Designing a nanobody against an AbiV family protein

Target, the AbiV family abortive infection protein from Cnuibacter physcomitrellae (possibly one domain of it): MAELQQSQRVAFVVEADAAGSLLRDARYLISRMRYAVNDVHSVLAVGSIGVEKLLKLSLGAARLRDGSPWPQLSELKKVGHGVEALDQTVRAELEAGIVDATRPHQIRDALNELDADSTWPRMVAAFDNYGRSGRFHFLNWLADGPDSASSPFGEWQDLETHVAHERPELALAWRSADASDRAEARSTTNEIALRSLATWQAALYAGWRNGAFGDLAQQSSSAIKPE

Starting nanobody, numbered sequentially along the chain: QVQLQESGGGLVQPGGSLRLSCAASGSLFELYTMGWYRQPPGKQREWVATITGRGTKIYADSVKGRFAISRDNAKNTVYLQMNDLKPEDTAVYYCNAWLGKDTSWGQGTQVTVSS

Predicted structure:
Amino acid sequence: MAELQQSQRVAFVVEADAAGSLLRDARYLISRMRYAVNDVHSVLAVGSIGVEKLLKLSLGAARLRDGSPWPQLSELKKVGHGVEALDQTVRAELEAGIVDATRPHQIRDALNELDADSTWPRMVAAFDNYGRSGRFHFLNWLADGPDSASSPFGEWQDLETHVAHERPELALAWRSADASDRAEARSTTNEIALRSLATWQAALYAGWRNGAFGDLAQQSSSAIKPE
Amino acid sequence: QVQLQESGGGLVQPGGSLRLSCAASGSLFELYTMGWYRQPPGKQREWVATITGRGTKIYADSVKGRFAISRDNAKNTVYLQMNDLKPEDTAVYYCNAWLGKDTSWGQGTQVTVSS
């Protein structure tokens, strides 16, 4: 009993460090994107794993907060790699934990910023697609022929199209004959995307730091601080 | 494989302080998650504190606020600063290095808090 709890605590903090590192690397990869068709695969690979780790850690921390054991392997298998639904579940656990948070306004402010971010829903959908089946999309086509599933590039292109649709000046810069305007459009698009990921991470960080996911997550919160 | 040697134990009065050190020999120290455990007289070994290679720290409830774990990767050393010591802190303290399936333990250092 106590030895299993000790091993779980060590594993938790080691995984939290890994999640924080992957999310920082995902933001860096986004910031350096030049050609989405070439660069998107590393963003999706690193980002989807980082998002999945942080969400699964948050779910398990909420169970420990509530006096339940860490989720069994069978429960984690049912969740799988579907991070879009898991994000919704973890959001509900965060909101349930606000009542006991040390600074609940910090959590509510972070959630308000996330809810105003129209880019995050498309980003989490892209990570979800990649984690479920999209990472081997064209290998599946070579094996079994084409199907209706979106490619990893297509999901990210939908995200970038959405970003431009909301911002007429950015949409014009993308269509400009001036290469310097298009380079600035690339840079602006990258910054909006990486800030969206950082905003989501900051909401979970606010929850962990303020005790909404219990003591283990609270003590570990520096591991997932967005930088 | 890492080898560990603790030092800094001793006899101290309640309310006093001690600083334990654990010197590691071997390569790859920064990859190890380091910890302190203790075995009180007649009891099982219990976890005290953990520090990851990146410096993330967690503590047992019984020592939170009184003990501070730290590491110096350049010196291959981990520390446990123990403040406001109580008779219940009397134990042999063990340094631990963890890298997944591999676990290494030091020989231990005695801390005695006499009332």
């Amino acid at each position: 009993m106590a030895e299993l709890q000790q091993s779980q605590r060590v594993a938790f903090v080691v995984e939290a460090d890994a999640a924080g590192s992957l999310l920082r690397d995902a933001r860096y990869l986004i910031s350096r994107m030049r050609y989405a068709v070439n660069d998107v695969h590393s963003v999706l690979a690193v980002g989807s794993i980082g998002v999945e780790k942080l969400l699964k850690l948050s779910l398990g921390a909420a169970r420990l907060r509530d006096g339940s054991p860490w989720p069994q392997l069978s429960e984690l298998k049912k969740v799988g790699h579907g991070v879009e639904a898991l994000d919704q579940t973890v959001r509900a656990e965060l909101e349930a934990g606000i009542v006991d948070a040390t600074r609940p306004h910090q959590i509510r402010d972070a959630l308000n910023e996330l809810d105003a971010d129209s880019t995050w829903p498309r980003m989490v959908a892209a990570f979800d697609n990649y984690g479920r089946s999209g990472r081997f999309h064209f290998l599946n086509w070579l094996a079994d022929g084409p199907d209706s599933a979106s490619s990893p590039f297509g999901e990210w292109q939908d995200l970038e199209t959405h970003v431009a649709h909301e911002r007429p000046e950015l949409a014009l810069a993308w269509r400009s004959a001036d290469a310097s305007d298009r380079a600035e459009a690339r840079s602006t698009t990258n910054e909006i995307a990486l800030r969206s990921l950082a905003t989501w991470q900051a909401a979970l960080y606010a929850g962990w730091r303020n005790g909404a996911f219990g003591d283990l997550a609270q003590q570990s919160s520096s591991a997932i601080k967005p930088e | 494989q890492v080898q560990l040697q603790e030092s800094g134990g001793g006899l101290v009065q309640p309310g006093g302080s001690l600083r334990l050190s654990c010197a590691a020999s071997g390569s790859l120290f920064e990859l190890y998650t380091m910890g302190w455990y203790r075995q009180p007289p007649g009891k099982q070994r219990e976890w005290v504190a953990t520090i990851t290679g990146r410096g993330t720290k967690i503590y047992a409830d019984s020592v939170k606020g009184r003990f501070a774990i730290s590491r110096d990767n350049a010196k291959n050393t981990v520390y446990l600063q123990m403040n406001d010591l109580k008779p219940e802190d009397t134990a042999v303290y063990y340094c631990n290095a963890w890298l997944g399936k591999d676990t290494s333990w030091g020989q231990g250092t005695q801390v005695t808090v006499s009332s």

All structures and binding outcomes here are computed predictions, with no measurements behind them.

1. What do Lys57→His and Tyr59→Lys do in the nanobody's CDR2? Prediction: Binding is essentially unchanged in silico, and the starting design stays. Position 57 still only grazes target Gln219. Position 59 hydrogen-bonds to that residue through its backbone, which may be why a different side chain is tolerated.

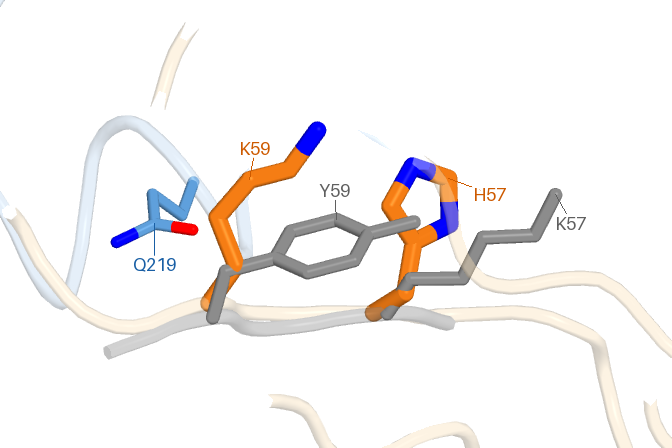
Tyr59→Lys and Lys57→His beside target Gln219, with old side chains gray, new ones orange and target residues blue. Here and below, any dashes link polar atoms that lie close in one sampled model; some don't hold up in repeat predictions, and the text doesn't count them.

2. How does Thr52→His, also in CDR2, fare? Prediction: The variant underperforms in silico and is dropped. The threonine rests against target Val13 and Asp17 and hydrogen-bonds to the aspartate. With histidine, no reliable bound arrangement emerges, perhaps because the ring needs more room than this spot offers.

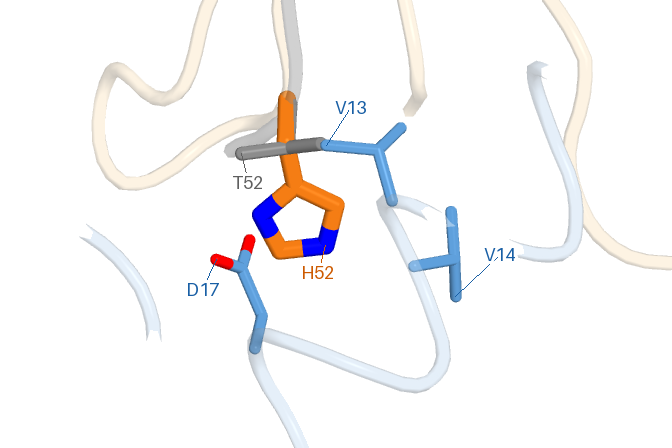
Thr52→His laid onto the earlier design's pose, with target Val13, Val14 and Asp17.

3. What if Thr33→Val in CDR1 joins Thr50→Ile and Thr52→Ser in CDR2? Prediction: Modelled affinity rises, making this the best design so far. Position 33 shifts from target Val14 to Val10 and Val13, while position 50 adds target Arg9 and Val13 to its contact with Val10. Binder Ser52 keeps the bond to target Asp17, and binder Tyr37 and Asn96 gain hydrogen bonds to target Gln6. Nonpolar side chains plausibly suit this valine-rich helix, though no single change can take the credit.

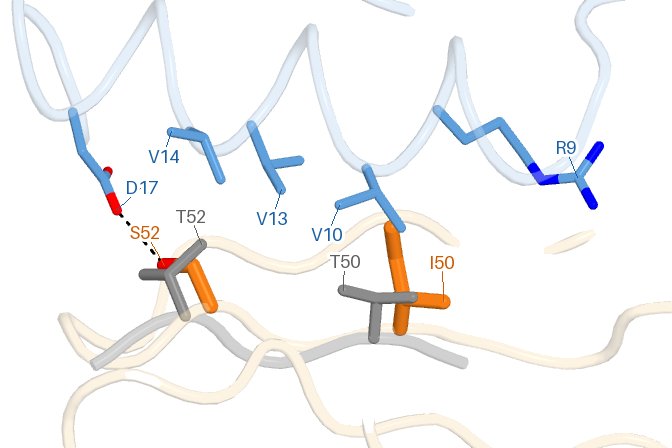
Thr52→Ser and Thr50→Ile with target Arg9, Val10, Val13 and Asp17.

4. What follows from Leu31→Lys in CDR1, Ile58→Leu and Tyr59→His in CDR2, and Thr103→Glu in CDR3? Prediction: Together they are predicted to improve binding, and all are kept. Position 31 has no lasting contact either way, and position 58 retains target Arg9, Val13, Leu216 and Gln219. Binder His59 adds a side-chain hydrogen bond to target Gln219, and binder Glu103 forms one to target Gln6. These may outweigh the bonds lost from binder Arg54 and Asn96 to the target's Asp17 backbone and Gln6, respectively.

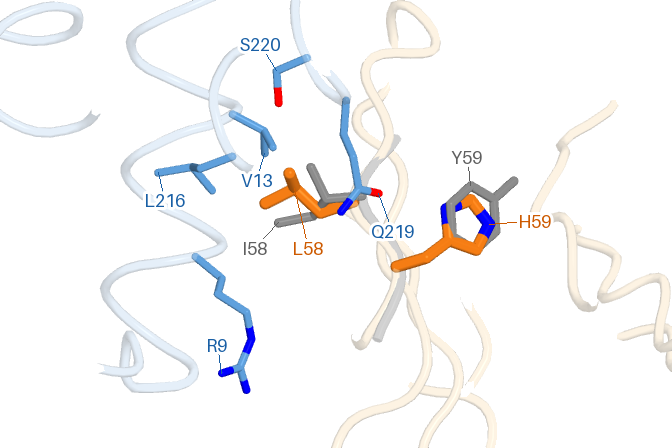
Ile58→Leu and Tyr59→His with target Arg9, Val13, Leu216 and Gln219.

5. How do Val33→Ile, Ser52→Phe and Arg54→Lys work together? Prediction: Computed affinity falls sharply, and none is kept. The nanobody can no longer be placed on the target with confidence. Phenylalanine lacks the hydroxyl that bonds to target Asp17 and, like histidine earlier, may be too bulky, but the other changes could contribute.

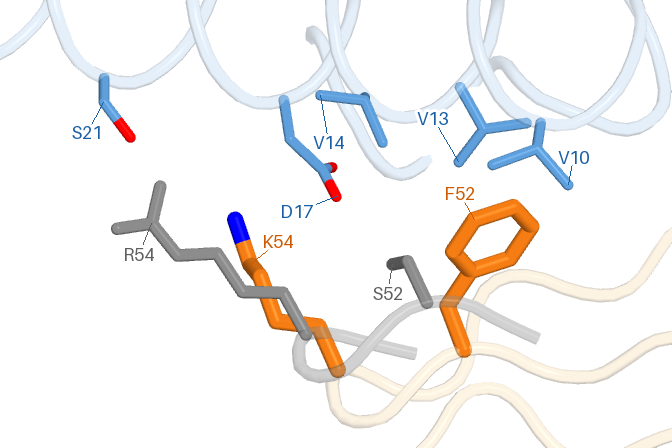
Ser52→Phe and Arg54→Lys with target Val13, Val14, Asp17 and Ser21.

6. What does Ile50→Tyr do alone? Prediction: It is expected to impair binding severely, so isoleucine stays. Tyrosine still meets target Arg9 and Val10 but loses Val13. Binder Val33, Ser52 and Glu103 also lose interactions, suggesting that the large ring disturbs the surrounding fit.

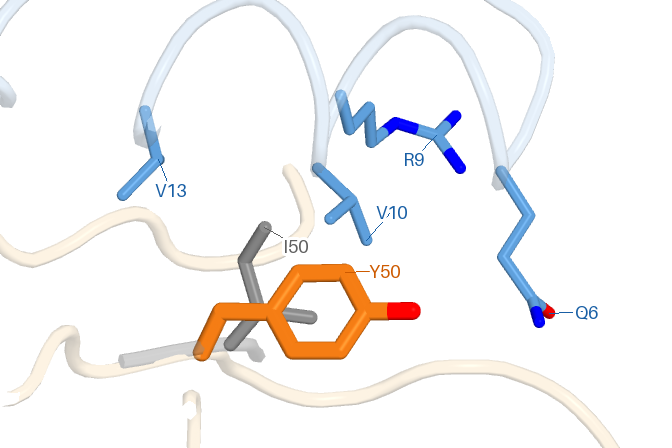
Ile50→Tyr with target Gln6, Arg9, Val10 and Val13.

7. What comes of Thr56→Asn in CDR2? Prediction: Modelled affinity holds about level, and threonine is retained. Both residues lie against target Val13, Ser220 and Ala223. Asparagine trades the hydrogen bond to target Asp17 for bonds to Ser220 and the Val13 backbone, while binder His59 loses its side-chain bond to target Gln219. The gains and losses may cancel.

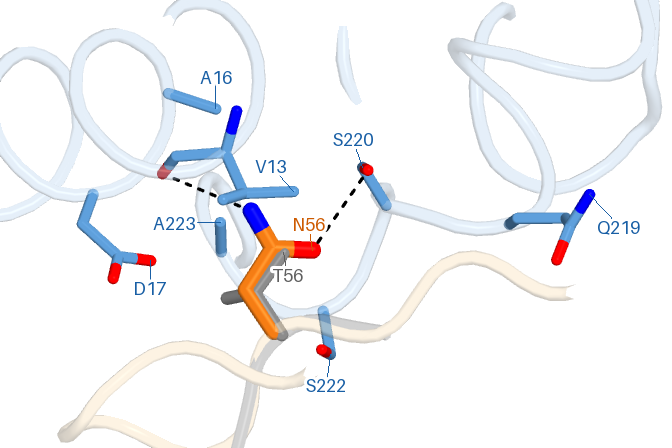
Thr56→Asn with target Val13, Asp17, Ser220 and Ala223.

8. How does Lys57→Arg compare with the best design so far? Prediction: The two perform alike in silico, and the change is not adopted. Either side chain only brushes target Gln219 and Ser220, so exchanging one positive residue for another probably alters little.

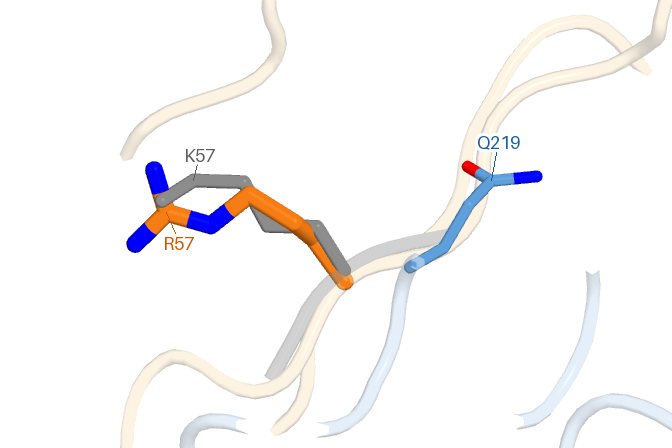
Lys57→Arg beside target Gln219.

9. What about Arg54→Lys with Lys57→Ser? Prediction: The pair outperforms the best design so far in silico and is carried forward. Position 54 still touches target Asp17 near the like-charged Arg24, and position 57 remains peripheral. The contacts do not explain the gain.

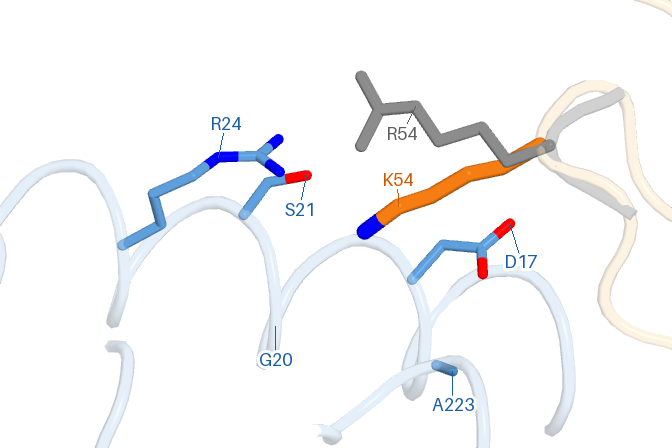
Arg54→Lys with target Asp17, Ser21 and Arg24.

10. What is the effect of Trp98→Val in CDR3? Prediction: Computed affinity rises, and valine is kept. Tryptophan presses against target Val10, whereas valine only skims Gln6 and Val10. Lighter contact does not itself account for the gain, though a compact side chain may be easier to accommodate.

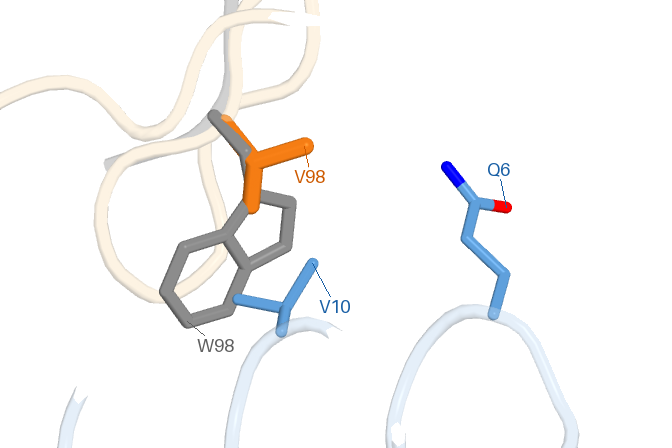
Trp98→Val with target Gln6 and Val10.

11. How do Ile50→Thr, Lys54→Glu, Leu58→Phe and Val98→Ile fare as a set? Prediction: The variant underperforms by a wide margin in silico and is discarded. Glutamate removes the like-charge pairing with target Arg24, phenylalanine additionally reaches target Leu4, and binder Ile98 settles against target Gln6. Position 50, however, loses target Arg9. Poorer packing there or crowding at position 58 could be responsible, but the effects cannot be separated.

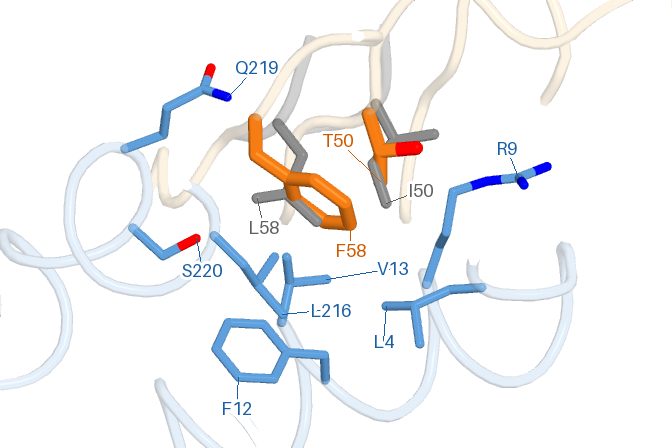
Leu58→Phe and Ile50→Thr with target Leu4, Arg9, Val13 and Leu216.

12. What happens with Ser52→Gly and Ser57→Asn, plus Asn96→Gly in CDR3? Prediction: The combination is predicted to impair binding and is left behind. Position 52 loses its hydrogen bond to target Asp17, position 96 loses its faint contact with target Gln6, and position 57 stays marginal. Binder Val33 also parts from target Val13, and binder Glu103 no longer bonds to target Gln6. The missing hydroxyl at position 52 is one plausible cause.

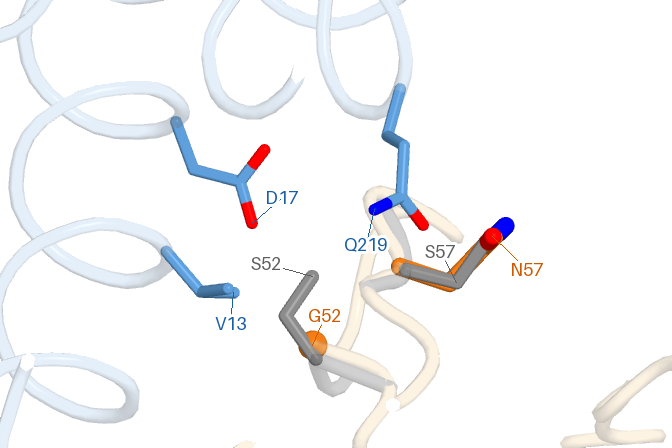
Ser52→Gly and Ser57→Asn with target Val13, Asp17 and Gln219.

13. Where does Val33→Leu lead? Prediction: Modelled affinity falls steeply, so valine stays. Leucine keeps target Val10, but binder positions 33, 50 and 52 all lose their packing against target Val13, and binder Glu103 loses its bond to target Gln6. The longer side chain seems to unseat its neighbours from the helix.

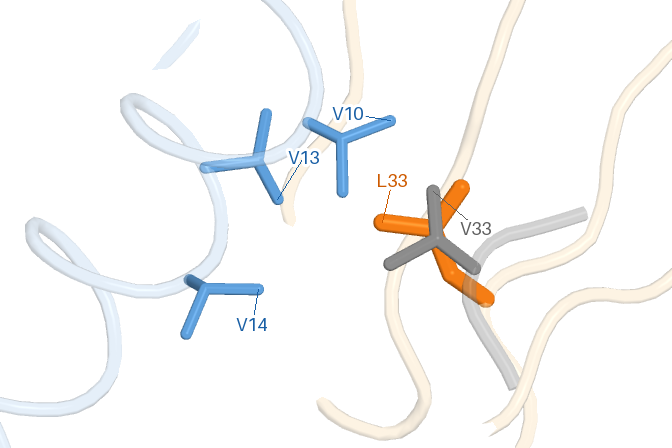
Val33→Leu with target Val10, Val13 and Val14.

14. What do Lys54→Arg, Thr56→Tyr and Leu58→Met do to CDR2? Prediction: They are expected to impair binding greatly and are not kept. The existing residues span target Val13, Asp17 and the helical stretch from Leu216 to Ala223. The variant yields no dependable model of the complex, so contacts cannot show which change is responsible.

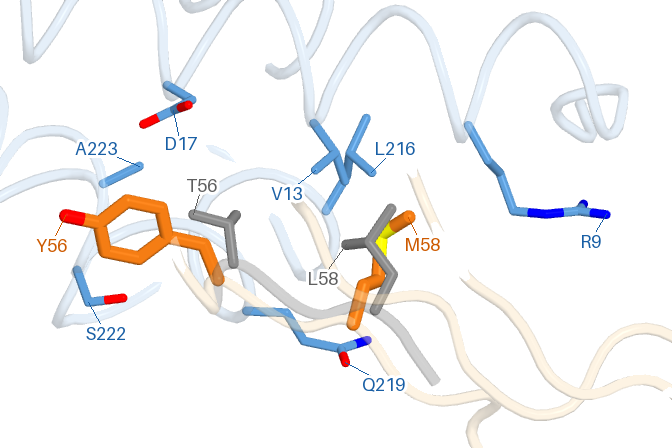
Leu58→Met and Thr56→Tyr with target Val13, Asp17, Leu216 and Ala223.

15. What results from Ser57→Gly, Leu58→Phe and Asn96→Arg? Prediction: In silico, this variant underperforms the best design so far, which stands. Glycine stays peripheral, phenylalanine adds target Phe12, and arginine leans on target Gln6. Meanwhile, binder Glu103 loses its bond to that glutamine, and binder Asp61 approaches the similarly negative target Glu3. These costs may exceed the value of the added packing.

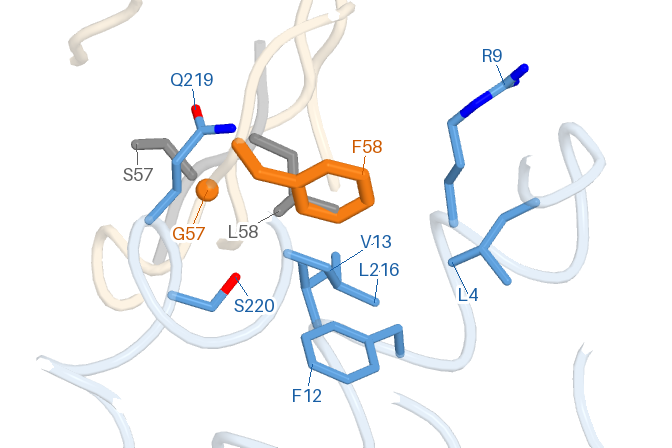
Leu58→Phe and Ser57→Gly with target Arg9, Phe12, Leu216 and Gln219.

16. How does Thr56→Tyr behave by itself? Prediction: Computed affinity falls a long way, and threonine remains. Tyrosine shifts from target Val13 and Ser220 toward Ser222. Binder positions 52 and 56 both lose their hydrogen bonds to target Asp17, although binder Lys54 gains a salt bridge to it. Since asparagine is tolerated here, the ring's bulk is the likely problem, and it may also explain variant 14.

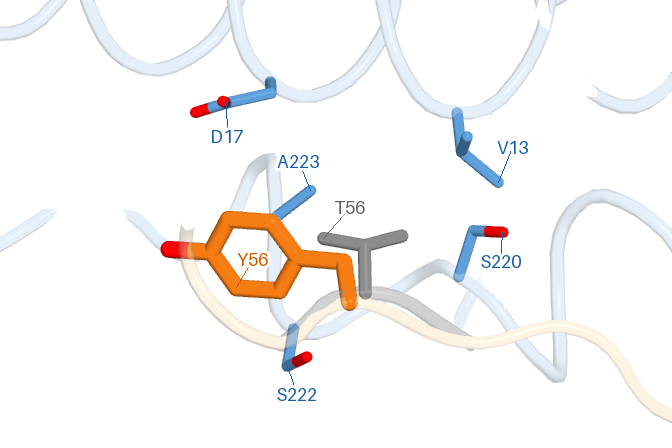
Thr56→Tyr with target Val13, Asp17, Ser220, Ser222 and Ala223.

17. What does Glu103→Asn do in CDR3? Prediction: It is predicted to improve binding and is adopted. Asparagine preserves the hydrogen bond to target Gln6 without carrying a charge, while binder Leu58 loses contact with target Arg9. A neutral amide may be easier to shield from water, but the contacts offer no clear explanation.

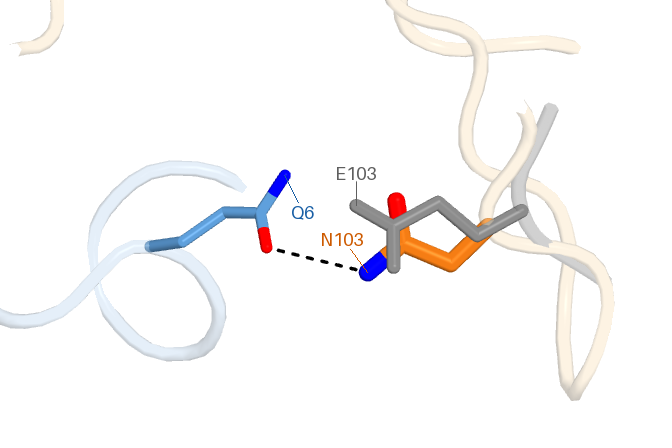
Glu103→Asn beside target Gln6.

Variant 17 is the best design overall and far outperforms the start in silico, with a confidently modelled interface. It carries Leu31→Lys, Thr33→Val, Thr50→Ile, Thr52→Ser, Arg54→Lys, Lys57→Ser, Ile58→Leu, Tyr59→His, Trp98→Val and Thr103→Asn.

Its sequence: QVQLQESGGGLVQPGGSLRLSCAASGSLFEKYVMGWYRQPPGKQREWVAIISGKGTSLHADSVKGRFAISRDNAKNTVYLQMNDLKPEDTAVYYCNAVLGKDNSWGQGTQVTVSS

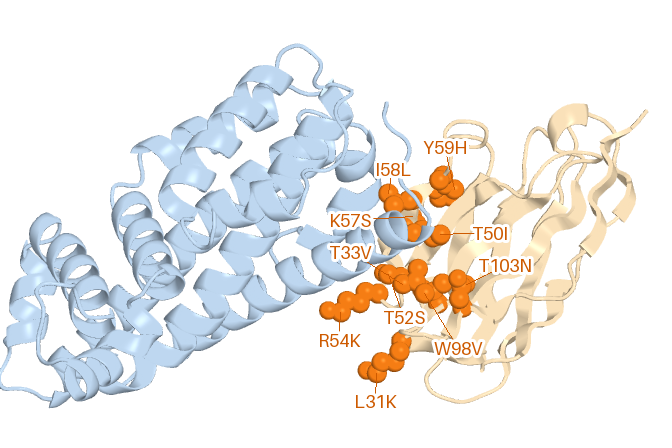
The whole final complex, with the target pale blue, the binder pale orange and side chains that differ from the start as orange spheres.

What does this target want from a binder? The predictions favor closely fitted aliphatic side chains around target Val13. Binder Val33, Ile50 and Leu58 all touch it and extend to target Val10, Arg9 and Leu216, respectively. Beside them, small polar residues are preferred, with binder Ser52 and Thr56 hydrogen-bonding to target Asp17 and asparagine tolerated at position 56. In CDR3, the predictions favor valine over tryptophan at 98 and asparagine over glutamate at 103, which joins binder Tyr37 and Asn96 in bonding to target Gln6. The backbone of binder residue 59 holds target Gln219, and binder Lys64 forms a salt bridge with target Asp215.

The main thing to avoid is extra bulk at the centre: binder Leu33, Tyr50, His52 and Tyr56 each lower predicted affinity on their own. Glycine at 52 and phenylalanine at 58 are also suspect, though they appear only alongside other changes.